Engineer: The target is a tetrapyrrole methylase domain-containing protein from Turicibacter.

Target sequence: MEMLKIGVDLRAVFQMNEVCEGTYVKGVLFSFLQQLMKFNHQIIEIFIFSADNPSISPMVFESLSVHQLNIDKVIFTGGESLISYLQALEVEVYFSADEFMVAKAQAVGILAGVISNKIPISTLSIAFDHRLFLDQVTYSGLGKWIPLLGYIQQQDKQSLSIELMTTRSYSVDRWIKELFKDAQCKINAVCFIASGKGADLMELYNVHIYFEGEQREPLSPLPNSECILNIDF

Starting binder: MVIGRLEFLDDGSFRLQVIDEDGVVEMTLDEELLGIGKLFLKIFEKSVEKAKKFIRKVKKDPEFRKKALKKGEELEKEEEEEQ

A model of the two together, with the target as the first chain:
Amino acid sequence: MEMLKIGVDLRAVFQMNEVCEGTYVKGVLFSFLQQLMKFNHQIIEIFIFSADNPSISPMVFESLSVHQLNIDKVIFTGGESLISYLQALEVEVYFSADEFMVAKAQAVGILAGVISNKIPISTLSIAFDHRLFLDQVTYSGLGKWIPLLGYIQQQDKQSLSIELMTTRSYSVDRWIKELFKDAQCKINAVCFIASGKGADLMELYNVHIYFEGEQREPLSPLPNSECILNIDF
Amino acid sequence: MVIGRLEFLDDGSFRLQVIDEDGVVEMTLDEELLGIGKLFLKIFEKSVEKAKKFIRKVKKDPEFRKKALKKGEELEKEEEEEQ
């Protein structure tokens, strides 16, 4: 398995406005990152990014140590372009609560997900908009990310919930199904959104990470819809 | 916001859901009945109210359930042949 480089915003790791006994309180992705750090370092490399003043660095490293999250690659951008750092380090997957920064990362081919502000209890819920797979932009991390999720599911089925969001109730393209099957990554639910935006999903469900796609209908074969009309209700 | 959802459970069963501001209309079915799930999602696309009625009828009418399963399996075959 080729190494996957993951970037995480500091505010996804810690609740930066909350201090308890001299350290930051754990954030949305803390437990997930802790789980990832159990893998061989030749498979995963994790970078934490912050636009905060580097003066917070001692407390950040103290918090990582106290909470036993052994990530030593913390990068303070100092207000410089985050995207330039992500590209220079070849980060392939990026997570942040900042939807604007996530969209910028996706625009340059970095697979990026928006995180919620809801702390997962036992299961991290990850949703993919099906349009992500129809985008003409190639996400180099996608072929590594989905197999990683499948591997995590094999270790603990209850740790992840994978949802595929579609605007067409029956037309998850066959190649999308094959992609997840080949990666041994189980889709736990398929959701059709009759009205509203994918972002509203994070309010309605406890979705912790949402990979938004371009707003474009898939070009897929349609089943014979007349068959539905033949069923008496 | 109105959502039609097909959830796959750890025991191999699956759950059909219509979720809106009024609440959730749902049921759980065994794995071999997955064709009913495909039909449900197709119905939901066209009519949220018919999707709710579909769930309720599948719950109470074994003959309707058999017809729905057959129809769902036909939809799966058509989908596979078109891809």

Analyst: All structures and outcomes here are computed predictions, unverified by measurement.

Engineer: In the binder's first strand, R5 forms a salt bridge with target E163 and touches A189, C191 and Y205. In its first helix, K42 meets target Y170 and I228. Does R5→V + K42→Y weaken the hold relative to our reference, the starting binder?

Analyst: No, the predicted hold is about the same. V5 keeps target C191 and Y205, while Y42 adds a backbone hydrogen bond with target S169, possibly offsetting the lost salt bridge.

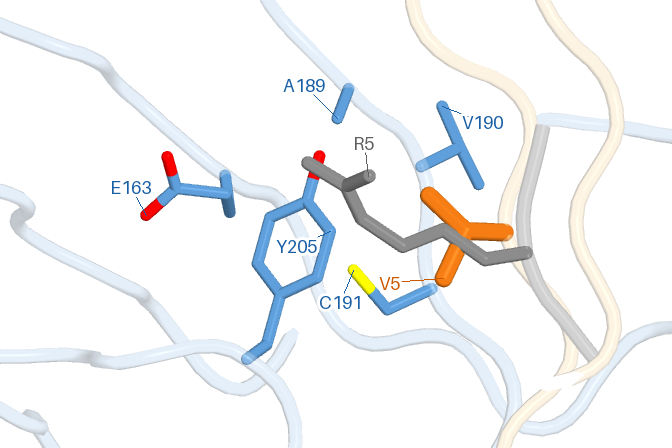
R5→V, with the old side chain gray, the new one orange, and target residues including E163, C191 and Y205 blue. Throughout, dashed lines are the polar contacts of just the one model drawn; the text goes by what most predictions agree on, which may be fewer bonds.

Engineer: Binder K71, in the third helix, touches target C227 and I231, and terminal Q83 hydrogen-bonds to target R174's backbone. What does K71→A + Q83→R do to affinity?

Analyst: It leaves predicted affinity essentially alone. A71 hardly reaches the target, while R83 gains a salt bridge with target D173 and a hydrogen bond to S171. Loss and gain may cancel.

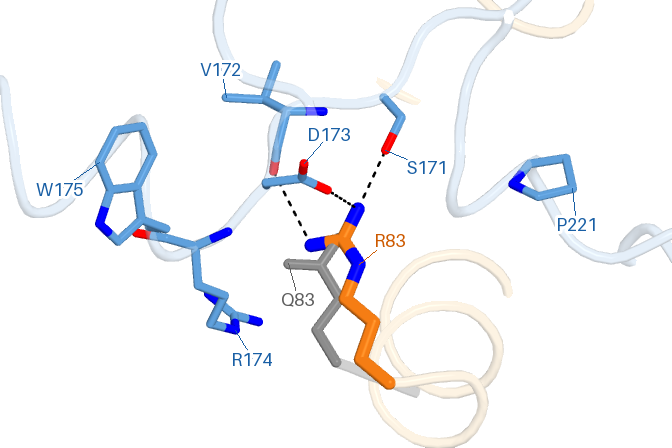
Q83→R beside target S171, D173 and R174.

Engineer: Binder E7, on the first strand, touches target A189. First-helix E45 hydrogen-bonds to target S169 and rests against F192. Does E7→K + E45→T bind more firmly?

Analyst: No, about as firmly in the prediction. K7 only grazes the target, and T45 keeps target F192 without the hydrogen bond, suggesting that bond is dispensable here.

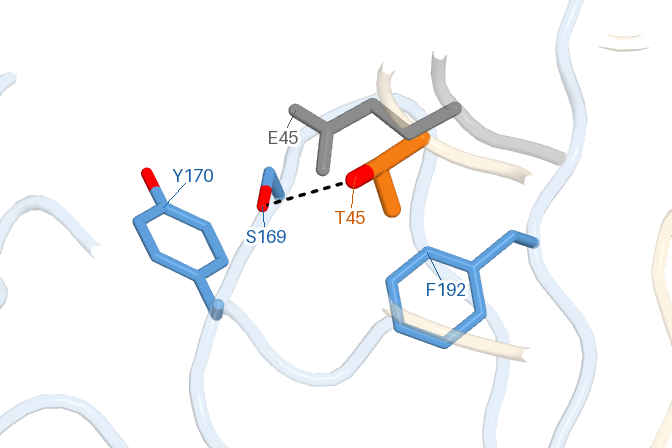
E45→T beside target S169, Y170 and F192.

Engineer: Binder loop residue D10 hydrogen-bonds to target Q158, and K71 lies against target C227 and I231. What is the binding consequence of D10→E + K71→F?

Analyst: Negligible, as modelled. E10 loses the bond, while F71 adds target I228. The extra hydrophobic contact brings no evident net benefit.

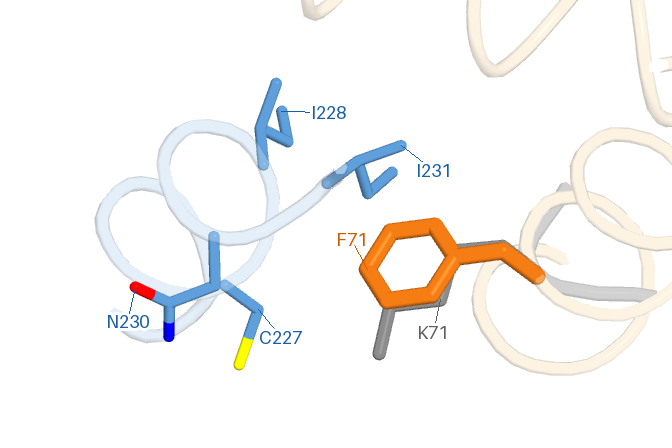
K71→F beside target C227, I228 and I231.

Engineer: In the binder's first helix, I43 touches target F233, and E45 meets target S169 and F192. Does I43→V + E45→A loosen the hold?

Analyst: No, the computed hold barely changes. V43 loses target F233, while A45 sits against target R168 and F192. Neither larger side chain seems essential.

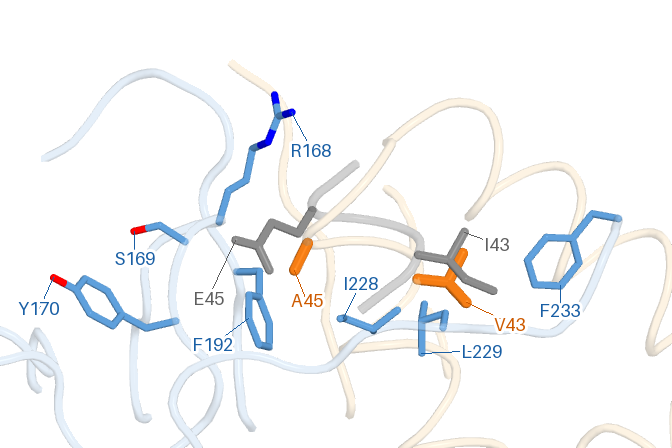
I43→V + E45→A among target R168, S169, F192 and F233.

Engineer: Binder E7 contacts target A189, while third-helix E79 skims target Y170 and S171. How does E7→L + E79→Q affect affinity?

Analyst: Expected affinity stays level. Q79 settles against target Y170, but L7 makes only glancing contact, so its hydrophobic surface probably goes unused.

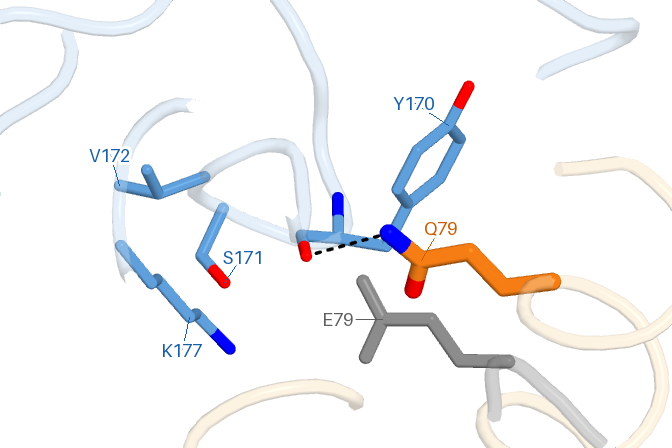
E79→Q beside target Y170 and S171.

Engineer: Binder K53, in the second helix, hydrogen-bonds to target F233's backbone, and E82 in the tail brushes target L222 and P223. Is the target held more firmly with K53→Y + E82→D?

Analyst: No, the predicted grip is similar. Neither new residue keeps a lasting target contact, which suggests the old contacts contribute little.

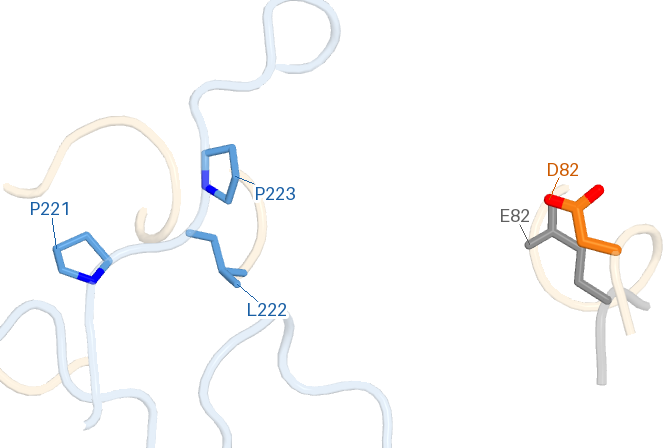
E82→D with target P221, L222 and P223.

Engineer: Binder L41, in the first helix, just reaches target S169, as E79 does target Y170 and S171. Sum up the effect of L41→N + E79→Q.

Analyst: Neutral, by prediction. N41 meets target F192, and Q79 hydrogen-bonds to target Y170. Losses elsewhere, including binder V2's backbone bond with target A194, may balance these gains.

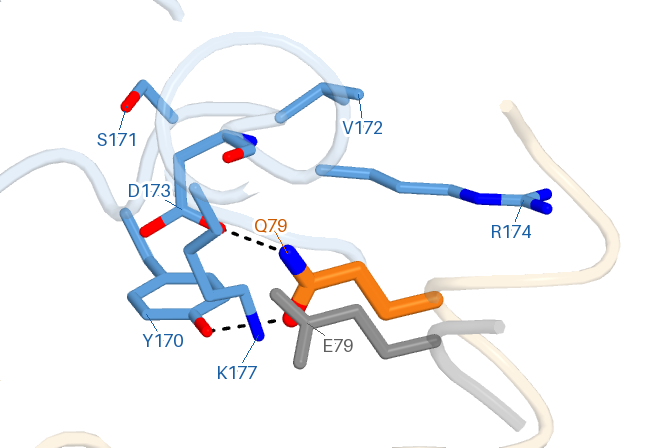
E79→Q among target Y170, S171 and K177.

Engineer: First-strand F8 lies against target N188 and shares a backbone hydrogen bond with it, while binder L41 grazes target S169. Does F8→L + L41→I reduce the hold?

Analyst: No, the modelled hold is comparable. L8 keeps the bond and reaches target F180, while I41 contacts target S169 and F192. These hydrophobic replacements apparently suit this pose.

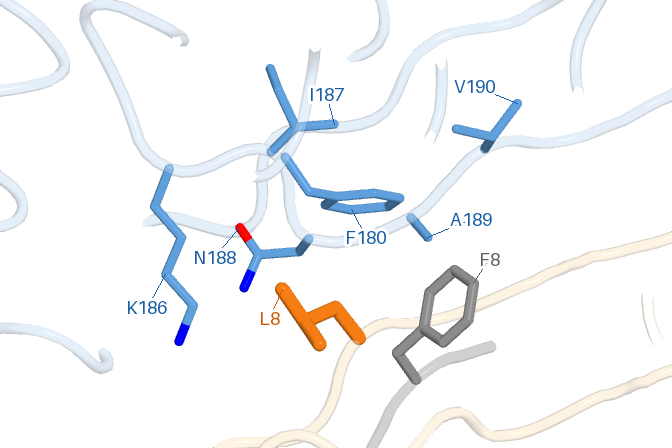
F8→L beside target F180, N188 and V190.

Engineer: Binder D10 bonds to target Q158, and K71 touches target C227 and I231. What happens to affinity with D10→E + K71→V?

Analyst: Predicted affinity hardly moves. E10 again loses the bond, and V71 keeps only target I231. Position 71 seems indifferent to side-chain size.

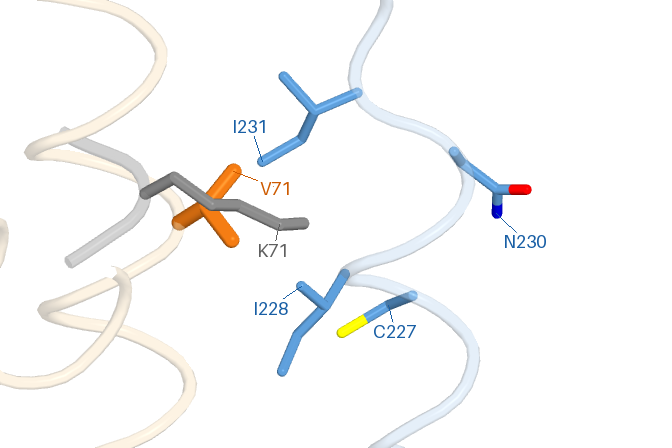
K71→V beside target C227 and I231.

Engineer: Binder E7 rests on target A189, and Q83 bonds to target R174. Does E7→V + Q83→I give firmer binding?

Analyst: No, computed binding is much the same, so the starting binder remains the reference. V7 scarcely touches the target and I83 has no stable contact, suggesting neither position is an anchor.

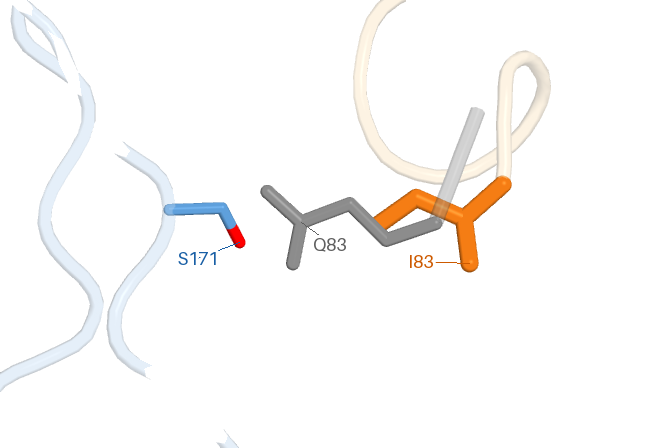
Q83→I near target S171, with the old binder overlaid on the new pose.

Engineer: In the binder's first strand, V2 and G4 make backbone hydrogen bonds with target A194 and F192, respectively. What does V2→L + G4→L bring?

Analyst: Improvement, predicted to be large, and this variant becomes the reference. Both bonds persist, while L2 nestles against target A194 and adds a backbone bond with S195.

The binder also shifts. Its F8 gains target A189 and V190, and its L41 gains target L229, while its L39 and I43 leave target I231 and F233. Leucine offers more hydrophobic surface, and replacing flexible glycine may steady the strand, but neither change can be credited alone.

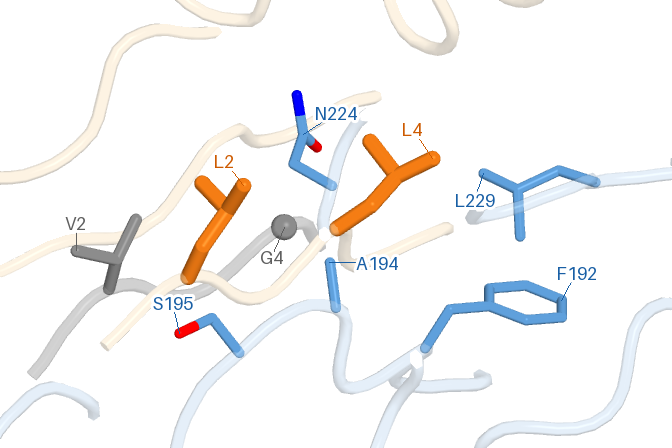
V2→L + G4→L beside target F192, A194 and S195.

Engineer: First-strand I3 now touches target C191 and L201, while second-helix E49 has no persistent target contact. Does I3→V + E49→D weaken the hold?

Analyst: No, the predicted hold becomes firmer, and both changes join the reference. V3 touches the same residues and D49 stays off the interface, so the contacts don't explain the gain.

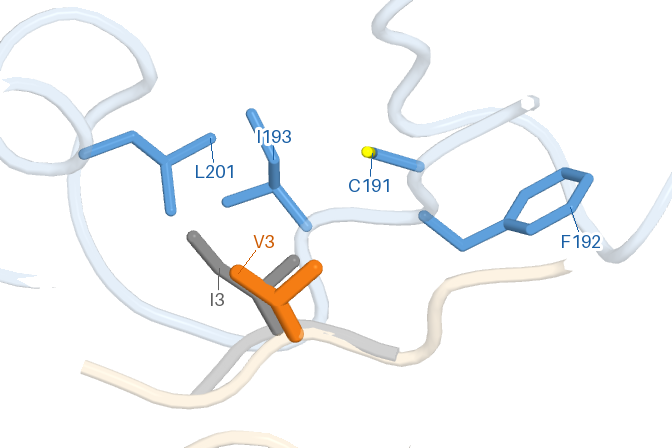
I3→V beside target C191 and L201.

Engineer: First-strand L6 pairs its backbone with target V190 and touches I228. Binder L41 sits against target Y170 and L229. What does L6→F + L41→F do to affinity?

Analyst: It reduces predicted affinity, so the reference stands. F6 keeps the backbone bond but trades target I228 for F192, and F41 keeps target Y170 but loses L229. The bulkier rings may fit this hydrophobic patch less well than leucines.

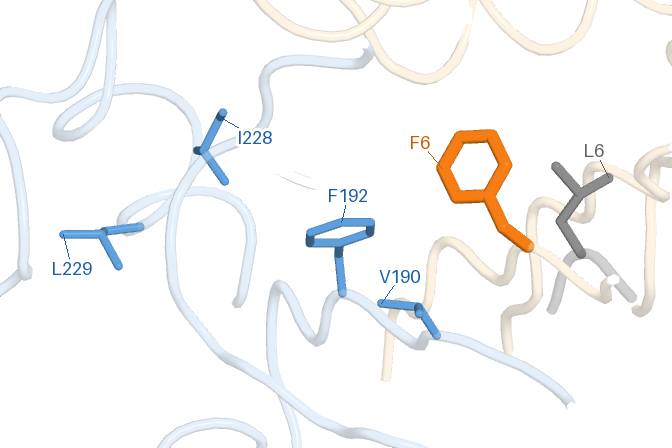
L6→F among target V190, F192, I228 and L229.

Engineer: Binder F8 now contacts target A189, V190 and F233, besides its backbone bond with N188. Binder L41 still meets target Y170 and L229. Does F8→M + L41→I bind more firmly than the reference?

Analyst: No, far less firmly in the prediction, and neither change is kept. The binder repositions. M8 retains the bond but exchanges the ring's contacts for target F180, and I41 only skims the target. Since L41→I is tolerated alongside F8→L in the starting binder, the cause may be methionine, stricter packing in the newer pose, or both.

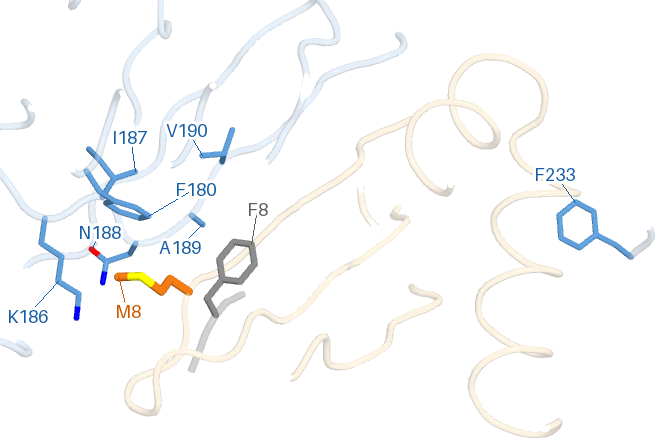
F8→M among target F180, N188, V190 and F233.

Engineer: Which design comes out best overall?

Analyst: The one carrying V2→L + I3→V + G4→L + E49→D. It is predicted to bind far better than the start, with a confidently modelled interface.

Final binder: MLVLRLEFLDDGSFRLQVIDEDGVVEMTLDEELLGIGKLFLKIFEKSVDKAKKFIRKVKKDPEFRKKALKKGEELEKEEEEEQ

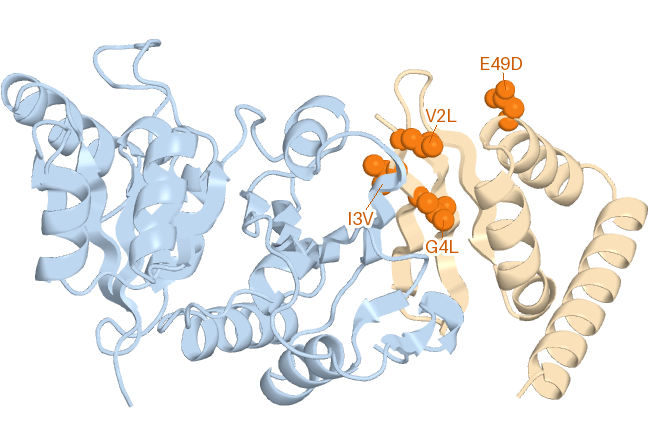
The final complex, with the target pale blue, the binder pale orange and the changed side chains as orange spheres.

Engineer: What does this target want from a binder?

Analyst: The predictions favor a strand whose positions 2, 4, 6 and 8 pair through the backbone with the target from S195 to N188. They favor leucines together at binder positions 2 and 4, against target A194 and Y170, and valine at 3, against target C191 and L201, though its benefit is inseparable from binder D49.

They also favor keeping binder L6 and L41 against target I228 and L229, and aromatic F8 against target A189, V190 and F233. Binder M1, R5, F44 and E45 add surrounding contacts.

The pairings to avoid in this pose are phenylalanines at 6 and 41, and methionine at 8 with isoleucine at 41. Changes at binder positions 7, 10 and 71, or in the tail, offer little predicted benefit in the starting pose.